# Side-chain variants of a minibinder against Ten1

An arginine projects from a strand of Ten1, placing a positive charge beside a patch of phenylalanine, methionine and isoleucine side chains. This surface of the target, a CST complex subunit from Eurotiales, faces a helical binder of 75 residues. All structures and changes in binding described here come from a computational model that assesses predicted interfaces, and none is measured.

Target sequence: MNGPPPTRLVFISELRTVPHHSKVRFIGCVTHYDVKSGRLGVEHKRRSPSSTKPTTNDDDNTTTTTTTTVLVDIYHVLNAIKADDLEVGAWLNVFGYVRPEAHASLQGQVYVEATMIINAGAIRIGEYEQTVCDVQEIDRSVARPF

Starting binder sequence: GIEKLVEVIIEIFESEKPLTAEDLEKLVDKLGDEKYTIKEFYEAQSIVRSQGYKNEKGNEDVENFISLVLIKNLQ

Structure prediction before any mutation:
Amino acid sequence: MNGPPPTRLVFISELRTVPHHSKVRFIGCVTHYDVKSGRLGVEHKRRSPSSTKPTTNDDDNTTTTTTTTVLVDIYHVLNAIKADDLEVGAWLNVFGYVRPEAHASLQGQVYVEATMIINAGAIRIGEYEQTVCDVQEIDRSVARPF
Amino acid sequence: GIEKLVEVIIEIFESEKPLTAEDLEKLVDKLGDEKYTIKEFYEAQSIVRSQGYKNEKGNEDVENFISLVLIKNLQ
């Protein structure tokens, strides 16, 4: 029996690895808004304790901090979005579909076509990271209810 | 217990229209300050499903609702 595809709670850094057109949800911090394209840049700074890659010339030696940015197309949610949601530094809960960039110079890149955006307020971002990991682990260990 | 959570999820399924972000936020407010674990969400969904509540709109709205409650727990 067909149902809607399950929405995947992911880190922004994982968006390139999910199947195209997957429905996702994530939190990110607004870095910029391009009025002409209707795209919002959002980022998430993520610490990685598994820093086992070879040391580069001046790289961190124990913990790798990765900042990943994605463009979020807000055209379809403009009627619900508020000016405060677009301010640099705002934290947003983004629901949408992962879309491949069509332009040849952007091959391999993705953007998110938002279906719902909700201001996340003053979020405890460190606890968010653990929450994503916990949800992802439960999703893998439990047969997905369909 | 999870009785309030079950109540709100049933309300989602009884709605005839897809819920907006504003609708979902109002439903999250009905939970008050109670914090729910991820396991409690799955238990509540199982209870609601066992009572016969199933349809594509309701399932999608519940997923969105759960996401909002989890985010509220982090605020």

In the starting complex, binder helix 4 runs from the target's N-terminal loop, past Arg25 and Phe95, to Arg124 and Tyr128. Helix 2 rests on target Met116 and Ile118, and helix 3 meets the target helix bearing Ile138 and Asp139. Every edit is in the binder, and each variant is built on and compared with the running best, initially the starting design.

## 1. Tyr42Gln

Tyr42Gln is predicted to be affinity-neutral. Binder Tyr42, on helix 3, lies against target Ile138 and hydrogen-bonds to Asp139. Glutamine keeps a polar group and gives up the ring, but it cannot be placed reliably, so its contacts are unknown. The starting design remains the running best.

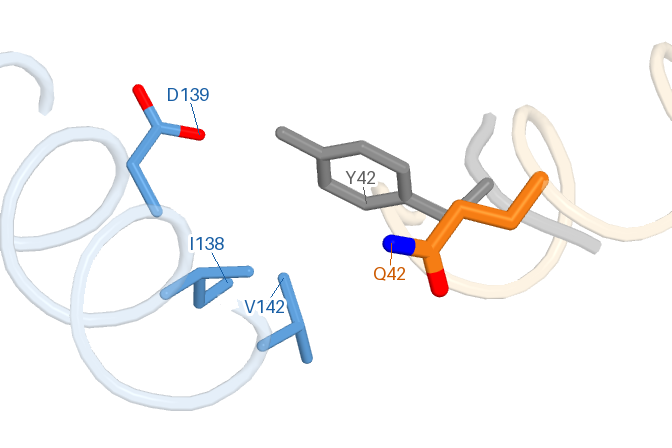
Tyr42Gln, with the old side chain in gray, the new one in orange, and target Ile138, Asp139 and Val142 in blue. Only one of the repeated predictions is pictured each time, with dashes for its possible hydrogen bonds; the text follows the consensus of the predictions, so the two can differ.

## 2. Leu74Gln

Versus the running best, Leu74Gln is expected to be the weaker binder. Binder Leu74 ends helix 4, nestling against target Ile123, Glu127 and Tyr128 while its backbone hydrogen-bonds to that of Arg124. The glutamine's position is uncertain, but a polar amide is probably a poor substitute for this nonpolar contact. Leucine stays.

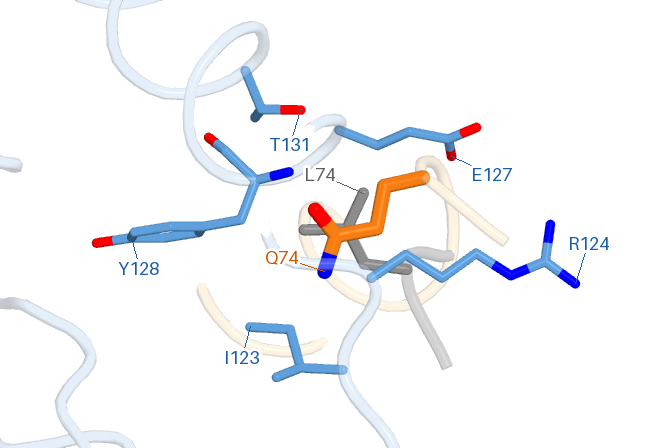
Leu74Gln beside target Ile123, Arg124, Glu127, Tyr128 and Thr131.

## 3. Ile71Val/Gln75Tyr

Set against the running best, Ile71Val/Gln75Tyr is judged worse in predicted binding. Binder Ile71, on helix 4, contacts target Ile27, Ala120 and Tyr128. The binder's terminal Gln75 hydrogen-bonds to the backbone of target Ala120 and, through its own backbone, to Arg124.

Neither replacement has a well-defined position. Valine may fill the hydrophobic contact less fully, or tyrosine may disturb the terminal hydrogen bonds, and the effects cannot be separated. Neither edit is kept.

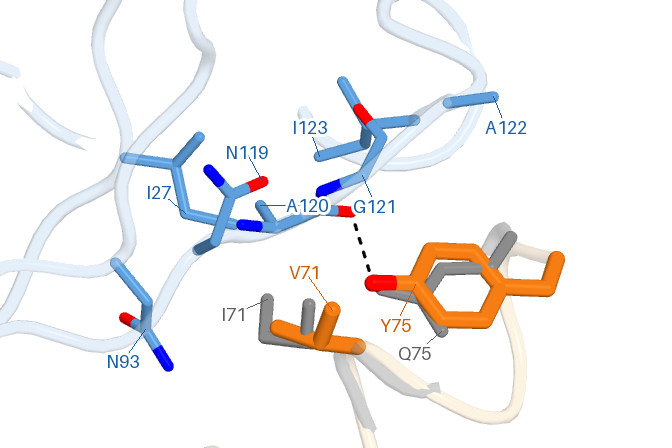
Ile71Val/Gln75Tyr with target residues including Ile27, Asn93, Ala120 and Ile123.

## 4. Glu60Asp

Glu60Asp leaves predicted affinity for the target about as it is. Binder Glu60, on helix 4, lies along target Lys23 and forms a salt bridge with it. The shorter aspartate loses the packing but keeps the bridge, suggesting that the extra methylene contributes little. The edit is not carried forward.

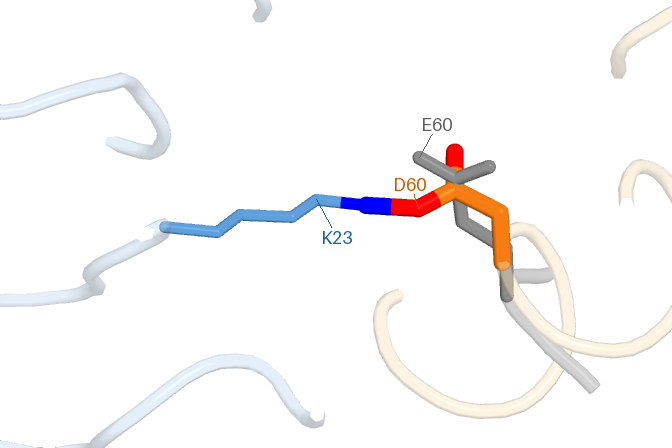
Glu60Asp next to target Lys23.

## 5. Leu19Phe

Computed binding for Leu19Phe is essentially unaltered. Binder Leu19 sits in a loop and only grazes target Met116, as does the phenylalanine. The position seems too peripheral for a larger hydrophobic group to bury useful surface, and leucine is retained.

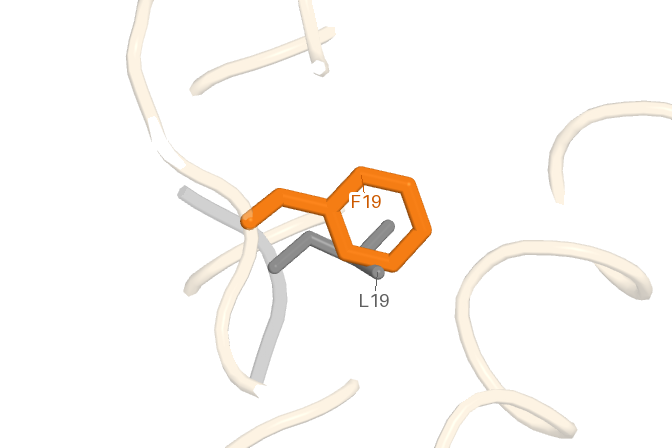
Leu19Phe, with no target residue near enough to be drawn.

## 6. Glu25Leu

Binding after Glu25Leu is tentatively predicted to be unchanged. On binder helix 2, leucine turns the glutamate's marginal contact with target Ile118 into direct packing. Elsewhere, binder Arg49 gains a hydrogen bond to the backbone of target Phe146. The contacts do not explain why these gains bring no benefit, and the running best stands.

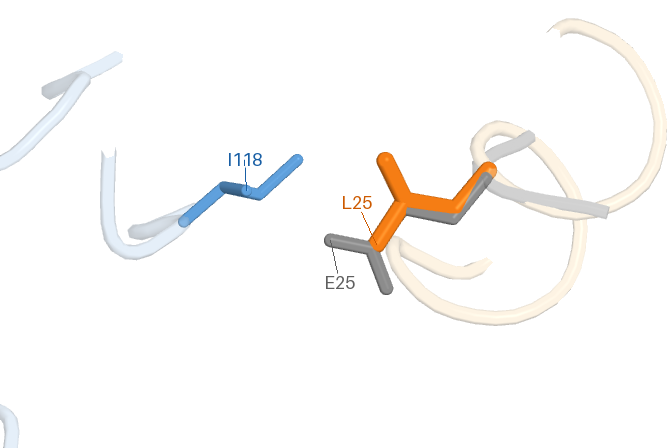
Glu25Leu alongside target Ile118.

## 7. Ile66Glu

Ile66Glu is predicted to be affinity-enhancing. Binder Ile66, on helix 4, makes only glancing contact with target Arg25, whereas glutamate forms salt bridges with target Arg25 and Arg144. The gain probably comes from giving these positive side chains a complementary charge where there was only hydrocarbon. This variant becomes the running best.

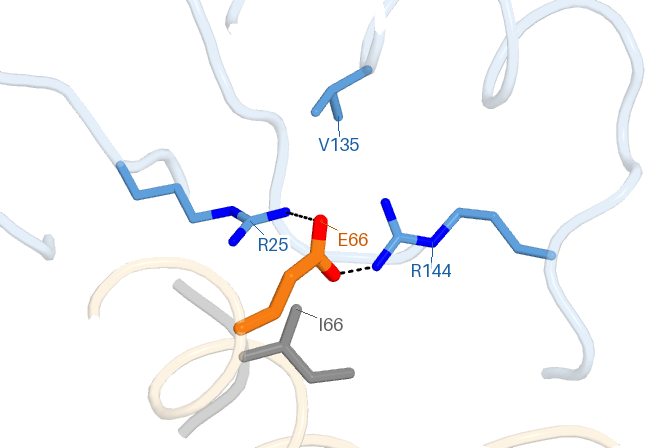
Ile66Glu with target Arg25, Val135 and Arg144.

## 8. Asn64Glu

Versus the running best, Asn64Glu is expected to be an equally good binder. Binder Asn64, on helix 4, rests on target Phe95, and the longer glutamate also reaches Met116. Its carboxylate finds no salt-bridge partner, which may be why the added contact makes little difference. Asparagine stays.

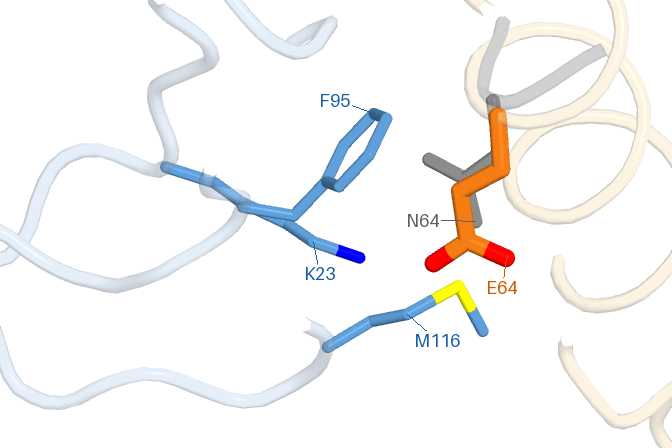
Asn64Glu near target Lys23, Phe95 and Met116.

## 9. Tyr42Glu

Compared with the running best, Tyr42Glu is judged equivalent in modelled binding. In this background, binder Tyr42 contacts target Ile138 and Arg144 and hydrogen-bonds to the latter. Glutamate keeps the Ile138 contact and forms a salt bridge with Arg144, but also approaches the negative charge of target Asp139. Attraction and repulsion may roughly cancel. The edit is not kept.

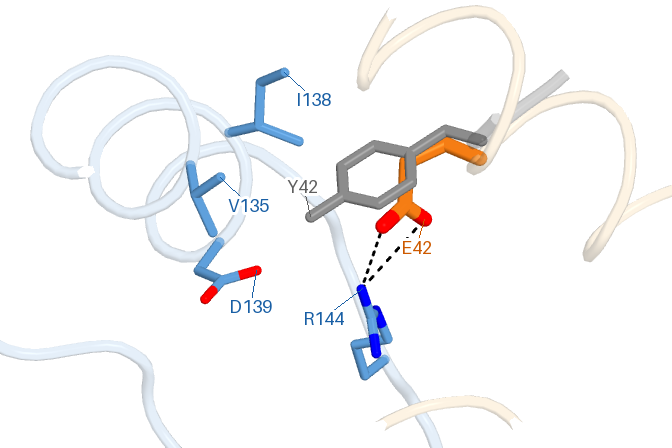
Tyr42Glu among target Val135, Ile138, Asp139 and Arg144.

## 10. Ala21Met/Glu66Asp

Ala21Met/Glu66Asp greatly weakens predicted affinity for the target. Binder Ala21, on helix 2, fits against target Met116 and Ile118, while binder Glu66 pairs with target Arg25 and Arg144.

Neither new side chain can be located with confidence. Methionine may be too bulky for the space that alanine occupies, and aspartate may fall short of the arginines. Either or both could account for the loss, and both edits are dropped.

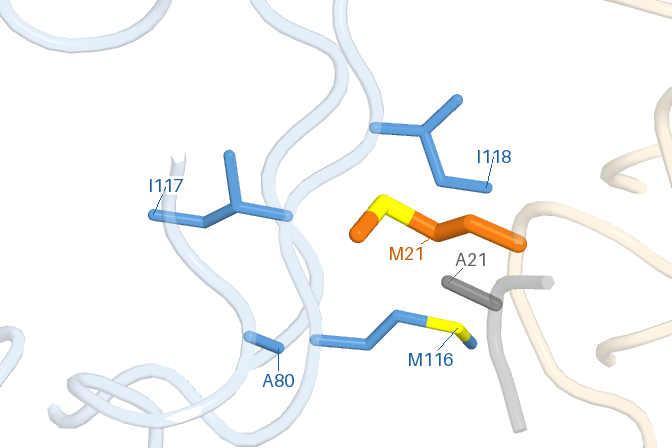
Ala21Met with target Ala80, Met116, Ile117 and Ile118.

## 11. Glu25Ile/Leu74Trp

Computed binding for Glu25Ile/Leu74Trp is weaker. In the running best, binder Glu25 leans on target Ile118, but isoleucine makes no consistent contact. Tryptophan keeps the leucine's contacts with target Arg124, Glu127 and Tyr128, extends to Ile27, Ile123 and Thr131, and hydrogen-bonds to Thr131.

Other contacts shift as well. Binder Ile71 trades target Tyr128 for Asn93, binder Lys39 replaces Ile38 against target Ile138, and binder Asn64 reaches target Met116. The large ring may unsettle the surrounding fit, although this variant isolates neither edit. The running best is unchanged.

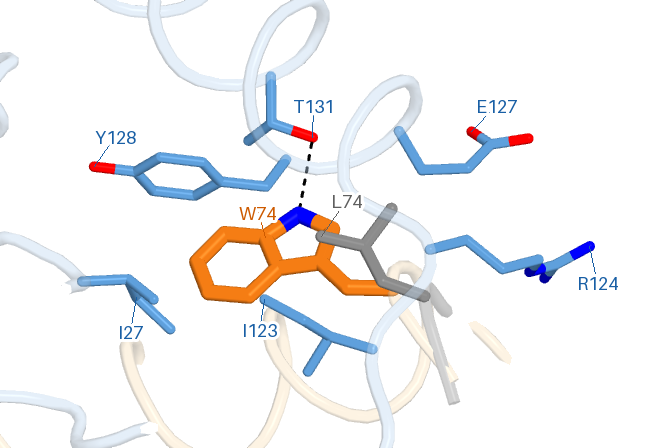
Leu74Trp with target Ile27, Ile123, Arg124, Glu127, Tyr128 and Thr131.

## 12. Thr20Glu

Modelled binding after Thr20Glu appears unchanged. Threonine and glutamate both merely brush target Met116 from this binder loop, so the added charge probably stays in solvent at the rim of the interface. Threonine is retained.

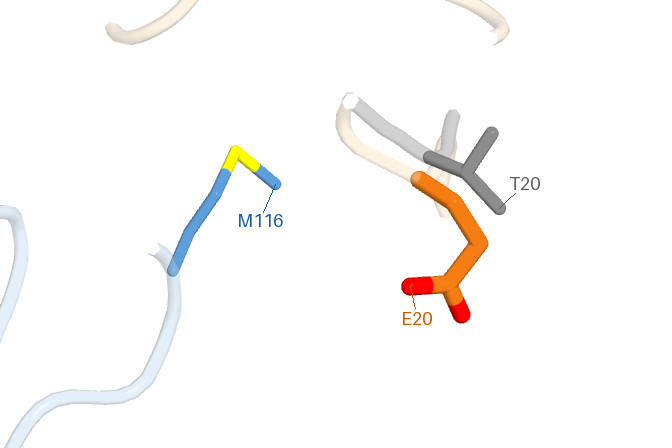
Thr20Glu near target Met116.

## 13. Leu74Lys

Leu74Lys is predicted to be strongly affinity-reducing. Binder Leu74 sits against target Glu127 and Tyr128, with its backbone bonded to Arg124. Lysine could in principle pair with Glu127, but the model gives it no dependable placement. As with glutamine, the likely cost is a polar tip where the target favors nonpolar packing. The edit is dropped.

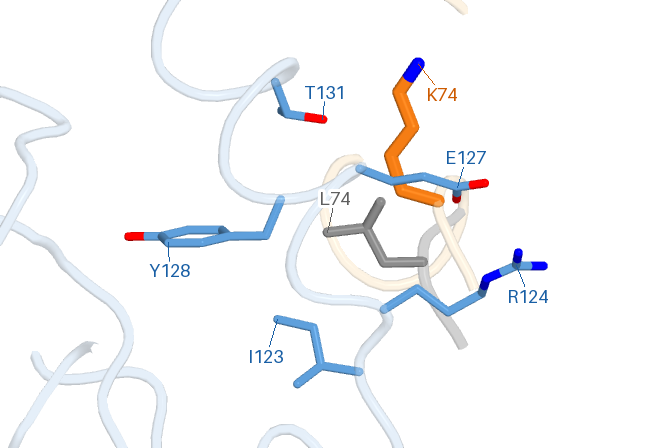
Leu74Lys beside target Ile123, Arg124, Glu127, Tyr128 and Thr131.

## 14. Glu63Asp

Versus the running best, Glu63Asp is expected to be by far the stronger binder. Binder Glu63, on helix 4, contacts target Pro6 and Thr7, hydrogen-bonds to the side chain and backbone of Thr7, and bonds through its own backbone to target Arg25. Aspartate gives up Pro6 and, in this model, the bond to the Thr7 side chain, but keeps the rest and adds a salt bridge with target Arg144.

Elsewhere, binder Glu60 settles against target Lys23, and binder Arg49 comes near the like charge of target Arg144. Since the edit preserves charge, the benefit probably lies in where the shorter side chain holds its carboxylate. This variant becomes the running best.

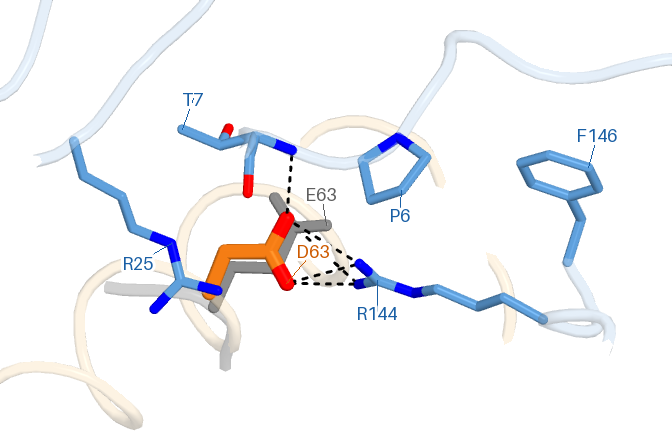
Glu63Asp with target Pro6, Thr7, Arg25, Arg144 and Phe146.

## 15. Leu74Trp

Assessed against the running best, Leu74Trp alone is judged far worse in predicted binding. Tryptophan again preserves the leucine's contacts, adding target Ile27 and Thr131 and a hydrogen bond to the latter. Binder Ile71 gains target Asn93, but binder Ile38 loses target Asp134, and binder Arg49 moves away from target Arg144 and Pro145.

The local gains do not explain the result. The losses on helix 3 suggest that accommodating the ring changes how the binder sits. Leucine stays.

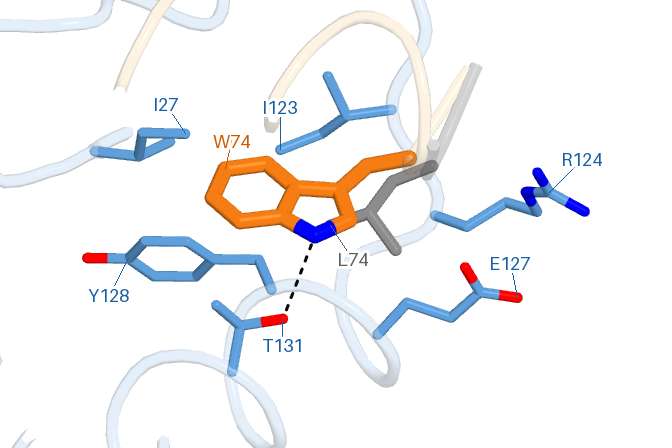
Leu74Trp among target Ile27, Ile123, Arg124, Glu127, Tyr128 and Thr131.

## 16. Tyr42Arg/Glu56Gln

Tyr42Arg/Glu56Gln greatly improves predicted affinity for the target. Binder Tyr42 touches target Ile138 and hydrogen-bonds to Asp139. Arginine instead forms a salt bridge with Asp139 and lies against target Arg144, despite the positive charges on that residue and on nearby target Arg25. On helix 4, binder Gln56 keeps the glutamate's contact with target Pro4 and adds Gly3.

Binder Asn59 also gains target Phe146, binder Arg49 leaves the vicinity of target Arg144, and binder Glu60 loses its packing with target Lys23. The new salt bridge and the broader contact with the target's N-terminal loop are both plausible contributors, but neither edit is tested alone. Both enter the running best.

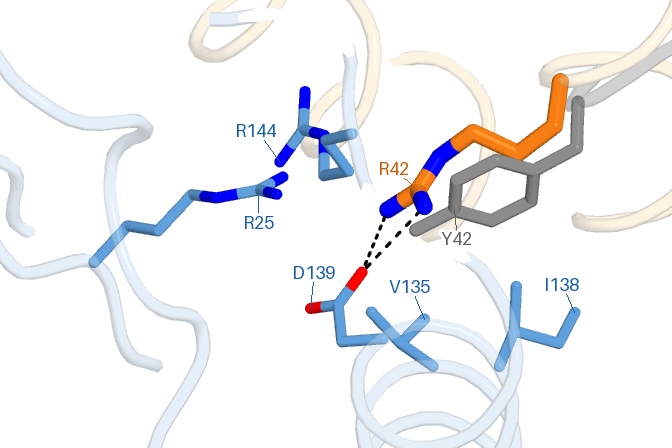
Tyr42Arg with target Arg25, Val135, Ile138, Asp139 and Arg144.

## 17. Leu68Ser

Computed binding for Leu68Ser is weaker. Binder Leu68, on helix 4, covers target Ile118, whereas serine scarcely reaches Ile118 or Asn93. The small polar side chain probably leaves hydrophobic surface poorly covered, and a new contact between binder Leu74 and target Ile123 does not compensate. The edit is not kept.

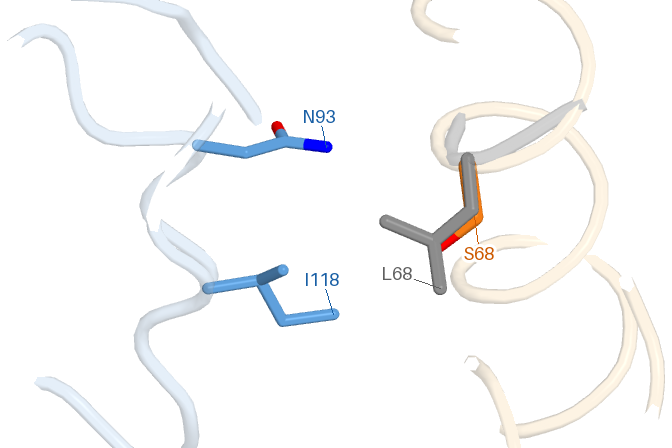
Leu68Ser near target Asn93 and Ile118.

## 18. Gln45Met

Binding after Gln45Met is tentatively predicted to be unchanged. Neither side chain makes lasting contact with the target from this position on helix 3, which would explain the tolerance. Binder Arg49 picks up a contact with target Phe146 without evident benefit. Glutamine is retained.

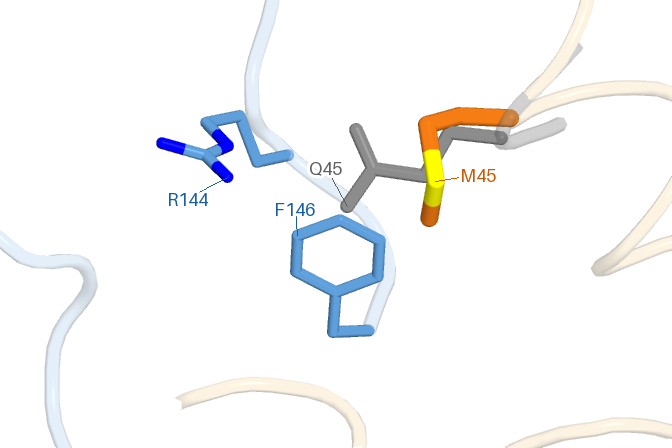
Gln45Met with target Arg144 and Phe146.

## 19. Asp63His

Asp63His is predicted to be affinity-reducing. Binder Asp63 hydrogen-bonds to target Thr7, bonds through its backbone to target Arg25, and forms a salt bridge with Arg144. Histidine exchanges these for packing against target Pro6 and Phe146 and a hydrogen bond to the Phe146 backbone.

Binder Phe13 and Gln45 also meet target Phe146, and binder Lys39 reaches target Ile138, while binder Glu25 and Arg49 lose target Ile118 and Pro145, respectively. The new packing apparently cannot replace the aspartate's polar network. Aspartate stays.

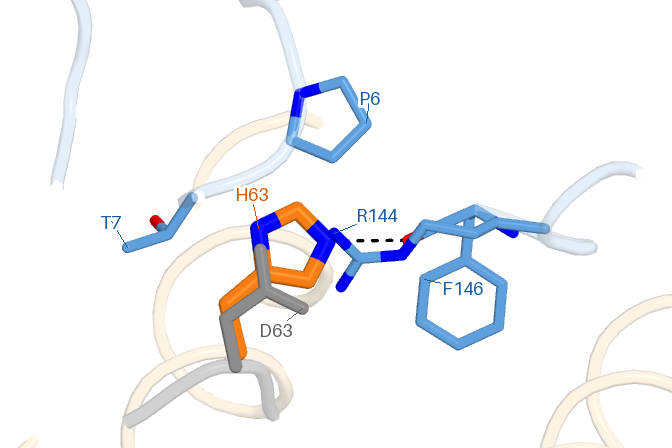
Asp63His beside target Pro6, Thr7, Arg144 and Phe146.

## The resulting design and its interface

The best design overall is variant 16, which carries Tyr42Arg/Glu56Gln/Glu63Asp/Ile66Glu. It is predicted to bind far better than the starting design, and its interface is modelled with confidence.

Final binder sequence: GIEKLVEVIIEIFESEKPLTAEDLEKLVDKLGDEKYTIKEFREAQSIVRSQGYKNQKGNEDVDNFESLVLIKNLQ

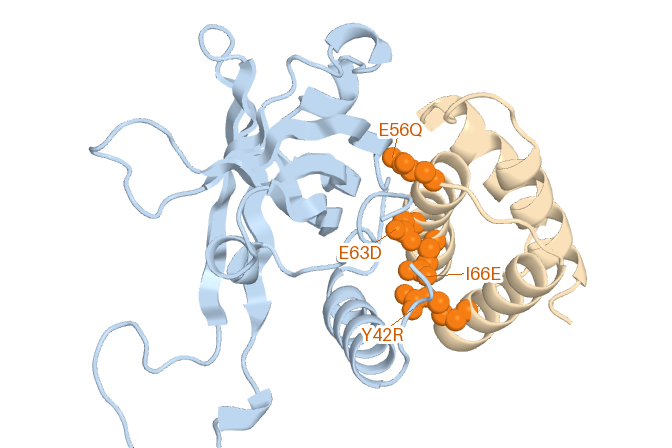
The whole final complex, with the target in pale blue, the binder in pale orange, and side chains that differ from the start as orange spheres.

The predictions favor well-placed acidic side chains on helix 4, facing target Arg25 and Arg144. Binder position 63 does best with aspartate, which links target Thr7 and Arg144, and position 66 with glutamate, which pairs with target Arg25 in the final model. Binder Arg42, bridging to target Asp139, and binder Gln56, against target Gly3 and Pro4, are supported only as a pair.

Further along helix 4, the predictions favor medium-sized nonpolar side chains: leucine at 68 over target Ile118, and leucine at 74 against target Glu127 and Tyr128. They disfavor serine at 68 and polar, charged or bulky replacements at 74, even when these add contacts. Binder Ala21 and Ile71 also seem worth keeping, although that evidence comes from paired edits.

The single edits at binder positions 19, 20, 25, 45, 60 and 64 make little predicted difference. In these models, Ten1 favors a binder that matches its arginines with carboxylates of suitable reach and covers the neighboring hydrophobic surface without crowding it.